Substitutions in a minibinder against a DUF501 protein

The target is a DUF501 domain-containing protein from Peronosporaceae.

Target sequence: MTSEELVHEGLPCEASAEEVALVQEELGYVSAFVDDRPAALLLYPLRNAEDAYKKKQRAKVEPFPTIYWLASTELKARVSTLEDQQYVLTLQHRLDADEAAKEKMAQSHREYAEQRWRMMTPHDRELVKGRRWEFFLRDVGIAGIREFTNVKCLHTHYAHYLATGNNLVGEWVQELLNSSAATERTEVL

Starting binder sequence: GRQEDVDEIEALLDKAVEKFNDQDSRDRLLKAAKNGDDAGIMSLLHVFVGDYFDQIGDEERADEIQDRLNEKYRKATDEQILEMAIETLELLLQ

In silico complex, binder last:
């Protein structure tokens, strides 16, 4: 699945059979694929939903509101370095200073939440309502953010940006990563 | 501060592994706490609560605790989310 398909359909790019098997082994339910290279995954927001059907046990259904996840160990490490350098706060200040950016991010949070809700089956949406998980799986935004002007986990923002292009904070993370790569090459020379 | 709360969460999770035998959920919750991954913290608290009360056959109590977590989550500060994790783990270890 291409990046354009992710923007419009909210479905993952197809992963290799090995990548699917690894995600299935760890999470128990796989609905996630990313572009032609595994940089981000799209994961189903309920863990063990099929087991819940078979077992009829509510305790086996676990809510995971984050649907886009970084797949690359290198990118995870680089984004962790940005977080260690306090870029969550830096990007929070940048967002706070820009009313157009706030509105753009608020829309991205709403679209993320809508995609997460719509990707579930009708049965699973009723299960979520019966478990009183609507706020958690329908209403919260990217990274579980409740107030859509907040900046939190940069890994989650960046995964969403890579998959869809629709995350301004994720775009700013990309700018920072590009600057770090350029600086490193210059310092070596 | 935050690091003290993360350290306390780690200590509580080490005790929880002895009781719940779930190293994977322990490692994931600790990573979420270290990374400020609020959604991950909340998801894994739901798992721990659900698993504990499923073991003792009290799904109604699990629902009550999970509902309370969700209600607090709506307005929680970053510090309060870590405090909710500590309080929840302490409850499950009683």
């Amino acid at each position: 699945m291409t990046s354009e398909e992710l923007v419009h359909e909210g479905l993952p790019c197809e992963a290799s059979a090995e990548e699917v098997a690894l995600v299935q082994e760890e999470l128990g339910y796989v609905s996630a694929f990313v572009d032609d290279r595994p940089a981000a995954l799209l994961l189903y927001p309920l863990r063990n939903a099929e087991d819940a059907y078979k077992k009829k046990q509510r305790a086996k259904v676990e809510p995971f509101p984050t649907i886009y996840w970084l797949a690359s160990t290198e990118l995870k490490a680089r984004v962790s370095t940005l977080e260690d350098q306090q870029y969550v706060l830096t990007l929070q200040h940048r967002l706070d200073a820009d009313e157009a950016a706030k509105e753009k991010m608020a829309q991205s949070h709403r679209e993320y939440a809508e995609q997460r809700w719509r990707m579930m089956t009708p049965h699973d949406r009723e299960l979520v309502k019966g478990r009183r998980w609507e706020f958690f799986l329908r209403d919260v935004g990217i990274a579980g953010i409740r107030e859509f002007t907040n900046v939190k986990c940069l890994h989650t923002h960046y995964a969403h940006y890579l998959a869809t292009g629709n995350n301004l904070v994720g775009e700013w993370v990309q700018e920072l990563l590009n600057s770090s790569a350029a600086t490193e090459r210059t310092e070596v020379l | 501060g935050r690091q003290e709360d993360v350290d306390e969460i780690e200590a509580l999770l080490d005790k929880a592994v002895e009781k719940f035998n779930d190293q994977d959920s322990r490692d994931r919750l600790l990573k979420a706490a270290k990374n400020g991954d609020d959604a991950g913290i909340m998801s894994l608290l739901h798992v721990f609560v659900g698993d504990y009360f499923d073991q003792i056959g009290d799904e109604e109590r699990a629902d009550e605790i999970q509902d309370r977590l969700n209600e607090k989550y709506r307005k929680a500060t970053d510090e309060q989310i870590l405090e909710m994790a500590i309080e929840t783990l302490e409850l499950l270890l009683q």

All structures and outcomes here are computed predictions, not measurements.

Q: What does p.Arg28Lys + p.Tyr73Leu do to the starting binder?

A: The pair is expected to reduce affinity. Leu73, in binder helix 4, still touches target Phe135 and Phe136 but lacks the hydroxyl that bonded to the target's Gly144 backbone. The pose shifts, and a new salt bridge from binder Lys28 to target Glu62 apparently cannot compensate.

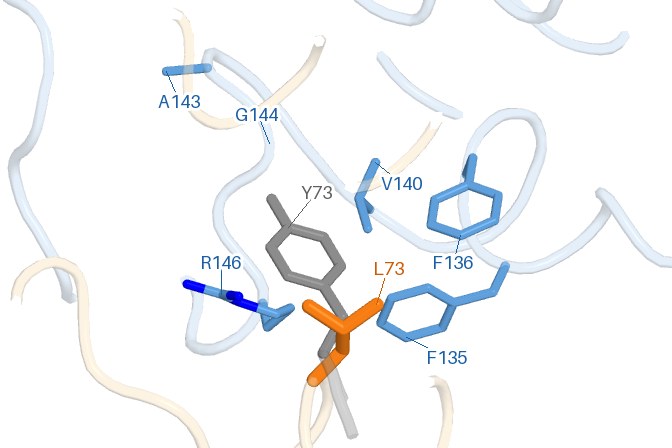
The p.Tyr73Leu site, with the old side chain gray, the new one orange, and target residues including Phe135, Phe136 and Gly144 blue. Only one of the repeated predictions is pictured each time, with dashes for its possible hydrogen bonds; the text counts only contacts that most of the models share.

Q: How does p.Gln66Lys + p.Arg74Trp fare?

A: By the model, it is less likely to bind than the start. Binder Trp74 keeps target Phe135 and reaches Asp139, but hydrogen bonds from binder positions 43, 66 and 73 to target Pro63, Arg131 and Gly144 disappear, probably outweighing the added packing.

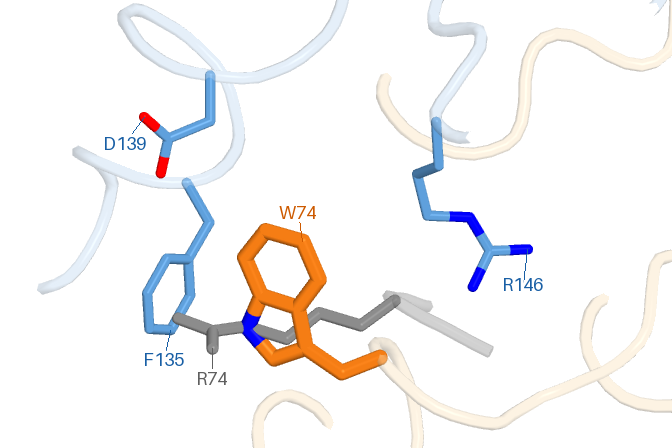
The p.Arg74Trp site beside target Phe135 and Asp139.

Q: What about p.Arg28Glu + p.Ser43Ala?

A: This mutant is computed to be unfavorable. Binder Glu28 turns a repulsion with target Arg47 into a salt bridge. However, Ala43 in binder helix 3 has no hydroxyl for the target's Pro63 backbone, which may be the greater cost.

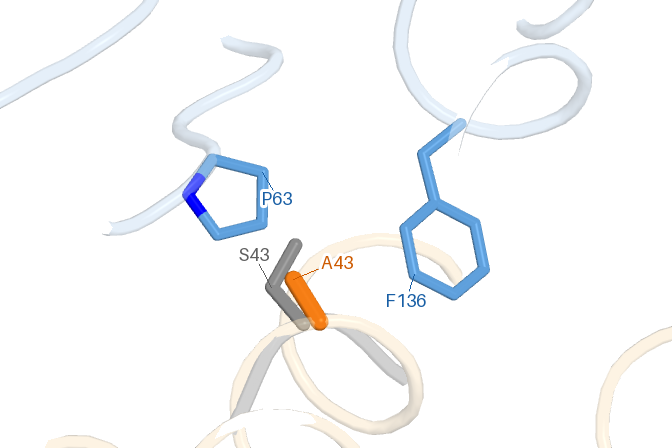
The p.Ser43Ala site by target Pro63 and Phe136, with the old binder overlaid on the new pose.

Q: What follows from p.Leu44Gln + p.Val47His?

A: These substitutions are expected to enhance affinity, and the mutant becomes the current lead. Binder Val47 merely rested against target Glu62, whereas histidine also hydrogen-bonds to it, plausibly a better match for a carboxylate. Binder position 44 has no lasting target contact before or after, so its share is unknown.

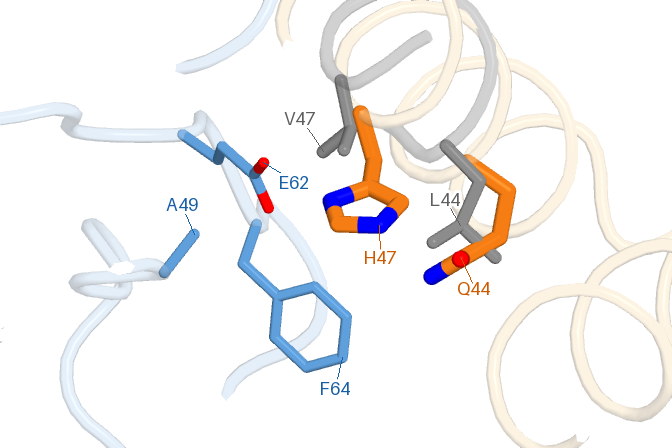
The p.Leu44Gln + p.Val47His sites with target Glu62 and Phe64.

Q: How does p.His47Val + p.Asp63Asn compare with the current lead?

A: It is expected to be a much weaker binder. Valine gives up the hydrogen bond to target Glu62, while neutral Asn63 in binder helix 4 loses the salt bridges to target Arg58 and Arg131. The pose shifts, suggesting that these polar links help position the binder.

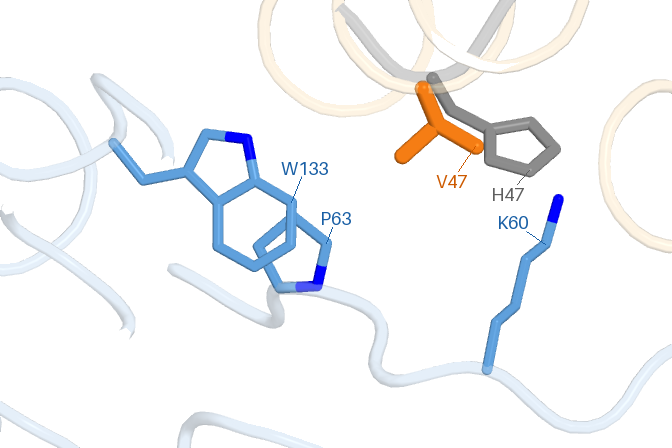
The p.His47Val site by target Lys60, Pro63 and Trp133, with the old binder overlaid on the new pose.

Q: What is the effect of p.His46Met + p.Asp51Val?

A: The change is computed to be favorable and is carried forward. In binder helix 3, Met46 lies against target Pro63 and Phe136 as histidine did. Binder Val51 meets target Ala52, where aspartate had no steady partner. That nonpolar contact may help, as may a new hydrogen bond from binder Asn70 to the target's Arg132 backbone.

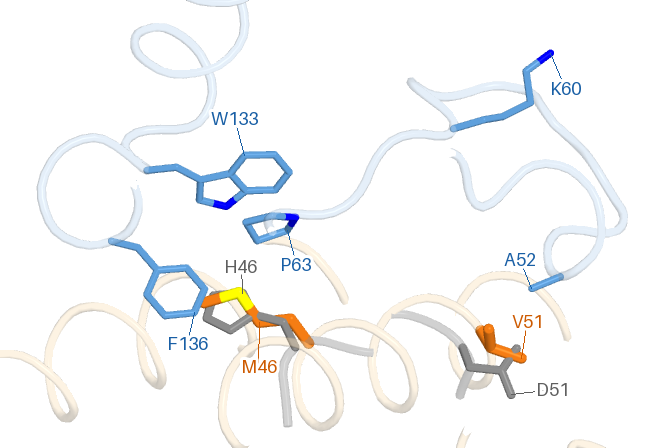
The p.His46Met + p.Asp51Val sites with target Ala52, Pro63 and Phe136.

Q: What happens with p.Ala39Leu + p.Tyr73Trp?

A: Binding becomes far less likely, by the model. Binder Leu39 gains packing but loses alanine's backbone hydrogen bond to target Ala143, perhaps because its bulk holds the chains apart. Binder Trp73 retains tyrosine's packing partners but not its bond to target Gly144.

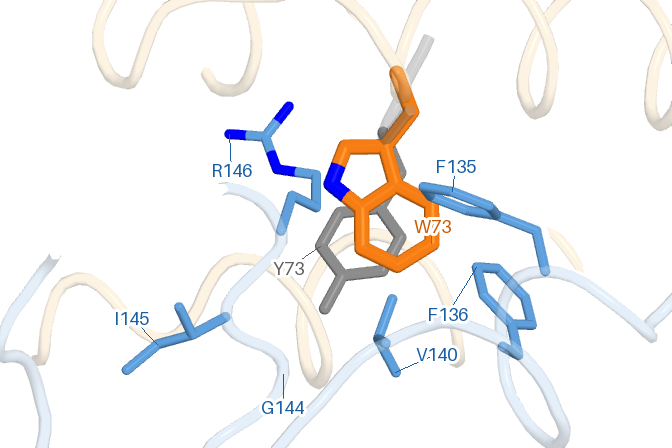
The p.Tyr73Trp site among target Phe135, Phe136, Gly144 and Arg146.

Q: And p.Lys31Met + p.Asp78His?

A: Reduced affinity is expected. Binder Met31 removes a positive charge near target Lys76, but His78 in binder helix 5 forfeits the salt bridge to target Lys152. Binder Asp38 also loses its bridge to that lysine, which seems to prefer acidic neighbors.

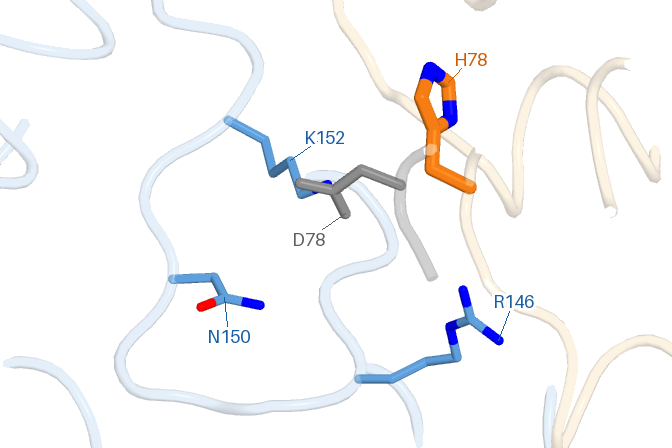
The p.Asp78His site near target Arg146 and Lys152.

Q: Where does p.Lys31Trp + p.Tyr73Asp stand?

A: It is computed to be strongly unfavorable. The pose moves, with binder Trp31 reaching target Trp69 and binder Asp73 pairing with target Arg146. Tyrosine's contacts with target Phe136, Val140 and Gly144 are gone, and a small charged group is probably a poor fit for this largely nonpolar patch.

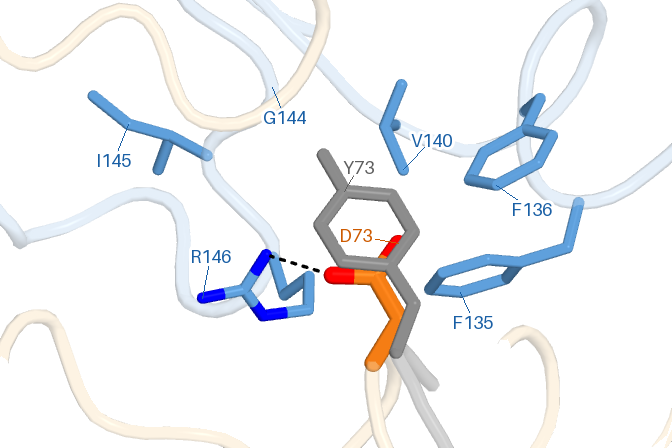
The p.Tyr73Asp site with target Phe136, Val140 and Arg146.

Q: What does p.Asn35Ser + p.Met46His bring?

A: This mutant is expected to be a stronger binder and becomes the current lead. In binder helix 2, Asn35 only grazed the target, while the shorter serine hydrogen-bonds to target Glu83 and sits against Cys153. The restored binder His46 keeps methionine's partners. Serine offers the more visible explanation, though neither substitution is tested alone.

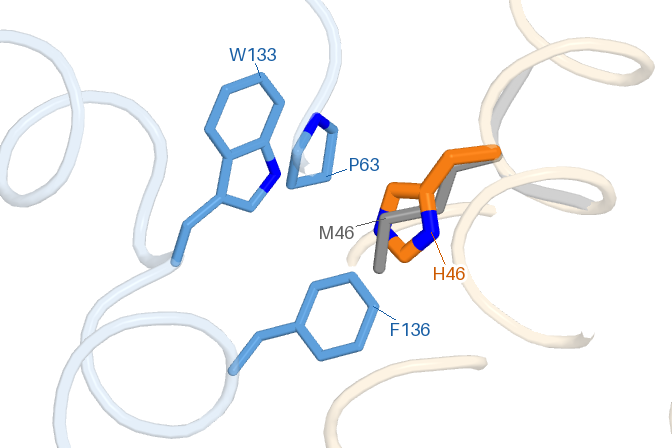
The p.Met46His site beside target Pro63, Trp133 and Phe136.

Q: How does the binder respond to p.His46Ser + p.Gln55Met?

A: Affinity is expected to fall sharply. Binder Ser46 touches target Trp133 but seems too small to span Pro63 and Phe136. Binder position 55 loses only a faint contact with target Lys55. Elsewhere, hydrogen bonds to target Glu83 and Lys54 disappear.

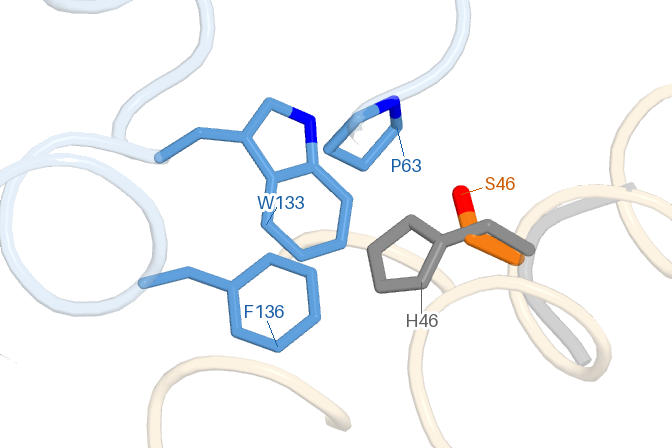
The p.His46Ser site with target Pro63, Trp133 and Phe136.

Q: What comes of p.Ser43Ile + p.His46Trp?

A: The model makes this mutant much less likely to bind. Binder Ile43 trades the hydrogen bond to target Pro63 for packing, and binder Trp46 leaves that proline for target Arg132 and Trp133 while keeping Phe136. The added bulk may explain why the pose shifts and contacts with target Glu83 and Cys153 are lost.

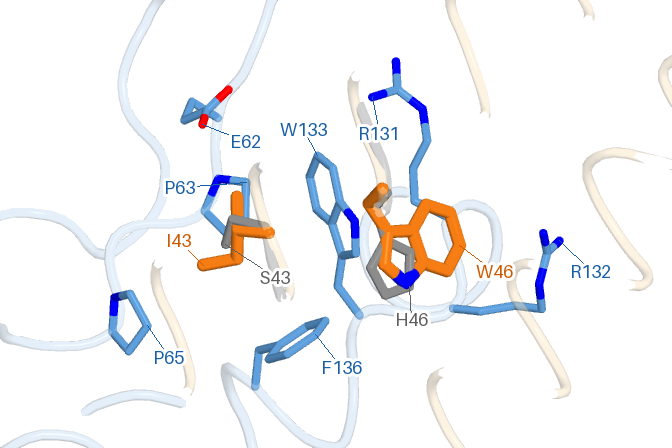
The p.Ser43Ile + p.His46Trp sites by target Pro63, Trp133 and Phe136, with the old binder overlaid on the new pose.

Q: How about p.Asp38Glu + p.Ile81Val?

A: A weaker binder is expected. Binder Glu38 keeps the salt bridge to target Lys152 but loses the one to Arg146 and the backbone bond to Ala143, so length appears to matter as well as charge. Binder position 81 only brushes target Arg146 either way.

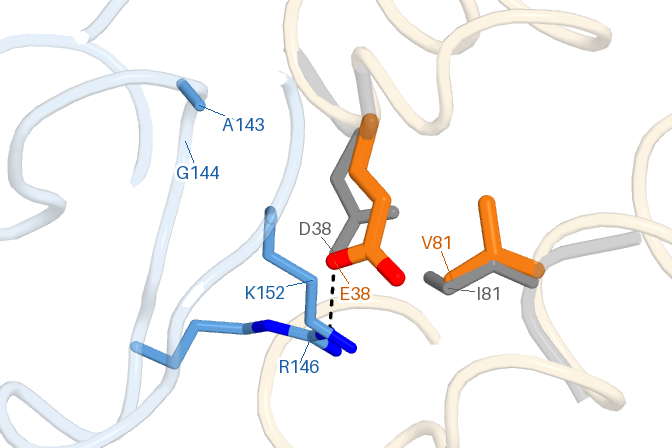
The p.Asp38Glu + p.Ile81Val sites near target Ala143, Arg146 and Lys152.

Q: What does p.Ser43Thr + p.Asp54Glu do?

A: Predicted affinity is essentially unchanged, and the current lead stays. Binder Thr43 preserves the hydroxyl bond to target Pro63, unlike alanine or isoleucine. Binder Glu54 exchanges bonds to the target's Lys54 and Lys55 backbone for salt bridges to its Arg58 and Lys60, seemingly an even trade.

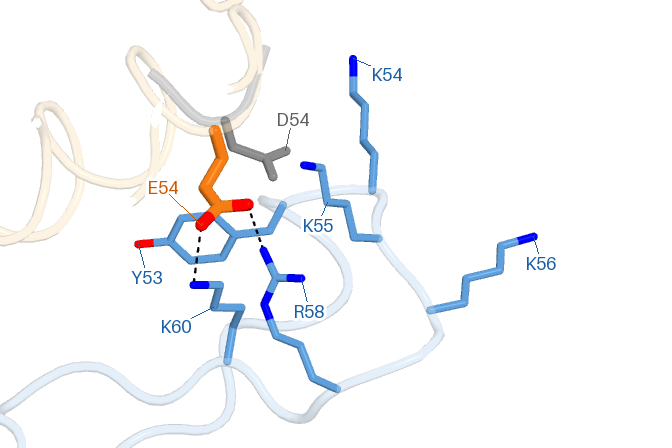
The p.Asp54Glu site among target Tyr53, Lys55, Arg58 and Lys60.

Q: How does p.Arg28Lys + p.Asp37Glu turn out?

A: The pair is computed to be unfavorable. Binder Lys28 has no steady partner, and Glu37, in a binder loop, still touches target Cys153. These local contacts explain little, but the pose shifts, breaking hydrogen bonds from binder Ser35 and Asp38 to target Glu83 and Ala143.

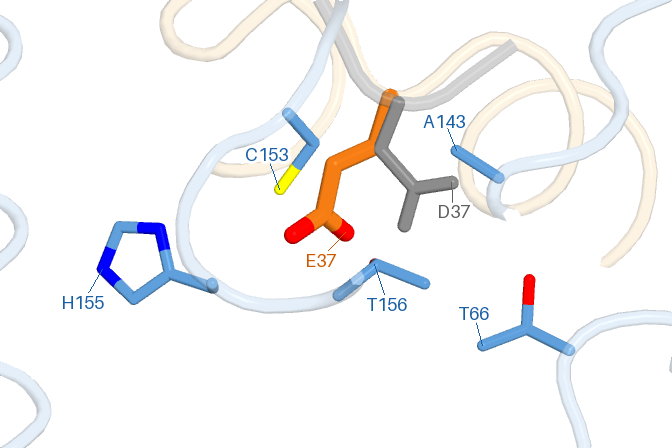
The p.Asp37Glu site beside target Ala143, Cys153 and His155.

The best design overall carries p.Asn35Ser + p.Leu44Gln + p.Val47His + p.Asp51Val, with position 46 back to histidine. It is expected to be a much stronger binder than the start, and its interface is predicted with confidence.

Final binder sequence: GRQEDVDEIEALLDKAVEKFNDQDSRDRLLKAAKSGDDAGIMSQLHHFVGVYFDQIGDEERADEIQDRLNEKYRKATDEQILEMAIETLELLLQ

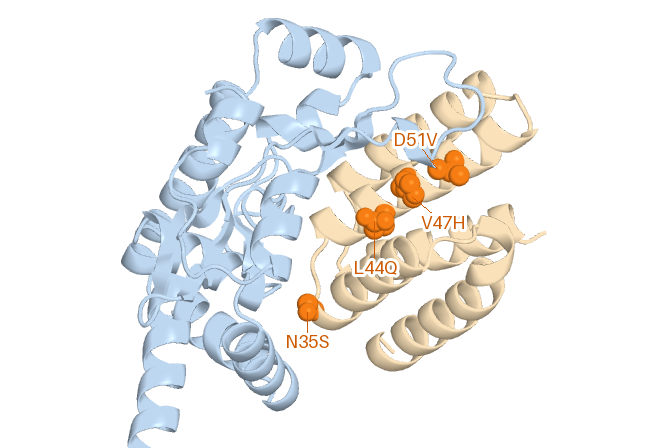
The final complex, with the target pale blue, the binder pale orange and side chains that differ from the start as orange spheres.

Against this target, the predictions favor packing around its Pro63, Phe135 and Phe136, supported by hydrogen bonds to its backbone. On the binder, that means tyrosine at 73, a small hydroxyl side chain at 43, alanine at 39, and histidine or methionine at 46. Around these, they favor binder His47 and Ser35 facing target Glu62 and Glu83, a nonpolar valine at binder position 51, and binder aspartates at 38, 63 and 78 facing the target's arginines and lysines.

The model disfavors replacing binder Tyr73, adding large side chains at 39 or 43, placing serine or tryptophan at 46, lengthening Asp38, or removing the charge at 63 or 78. Because every mutant combines substitutions, these preferences for individual positions remain inferences.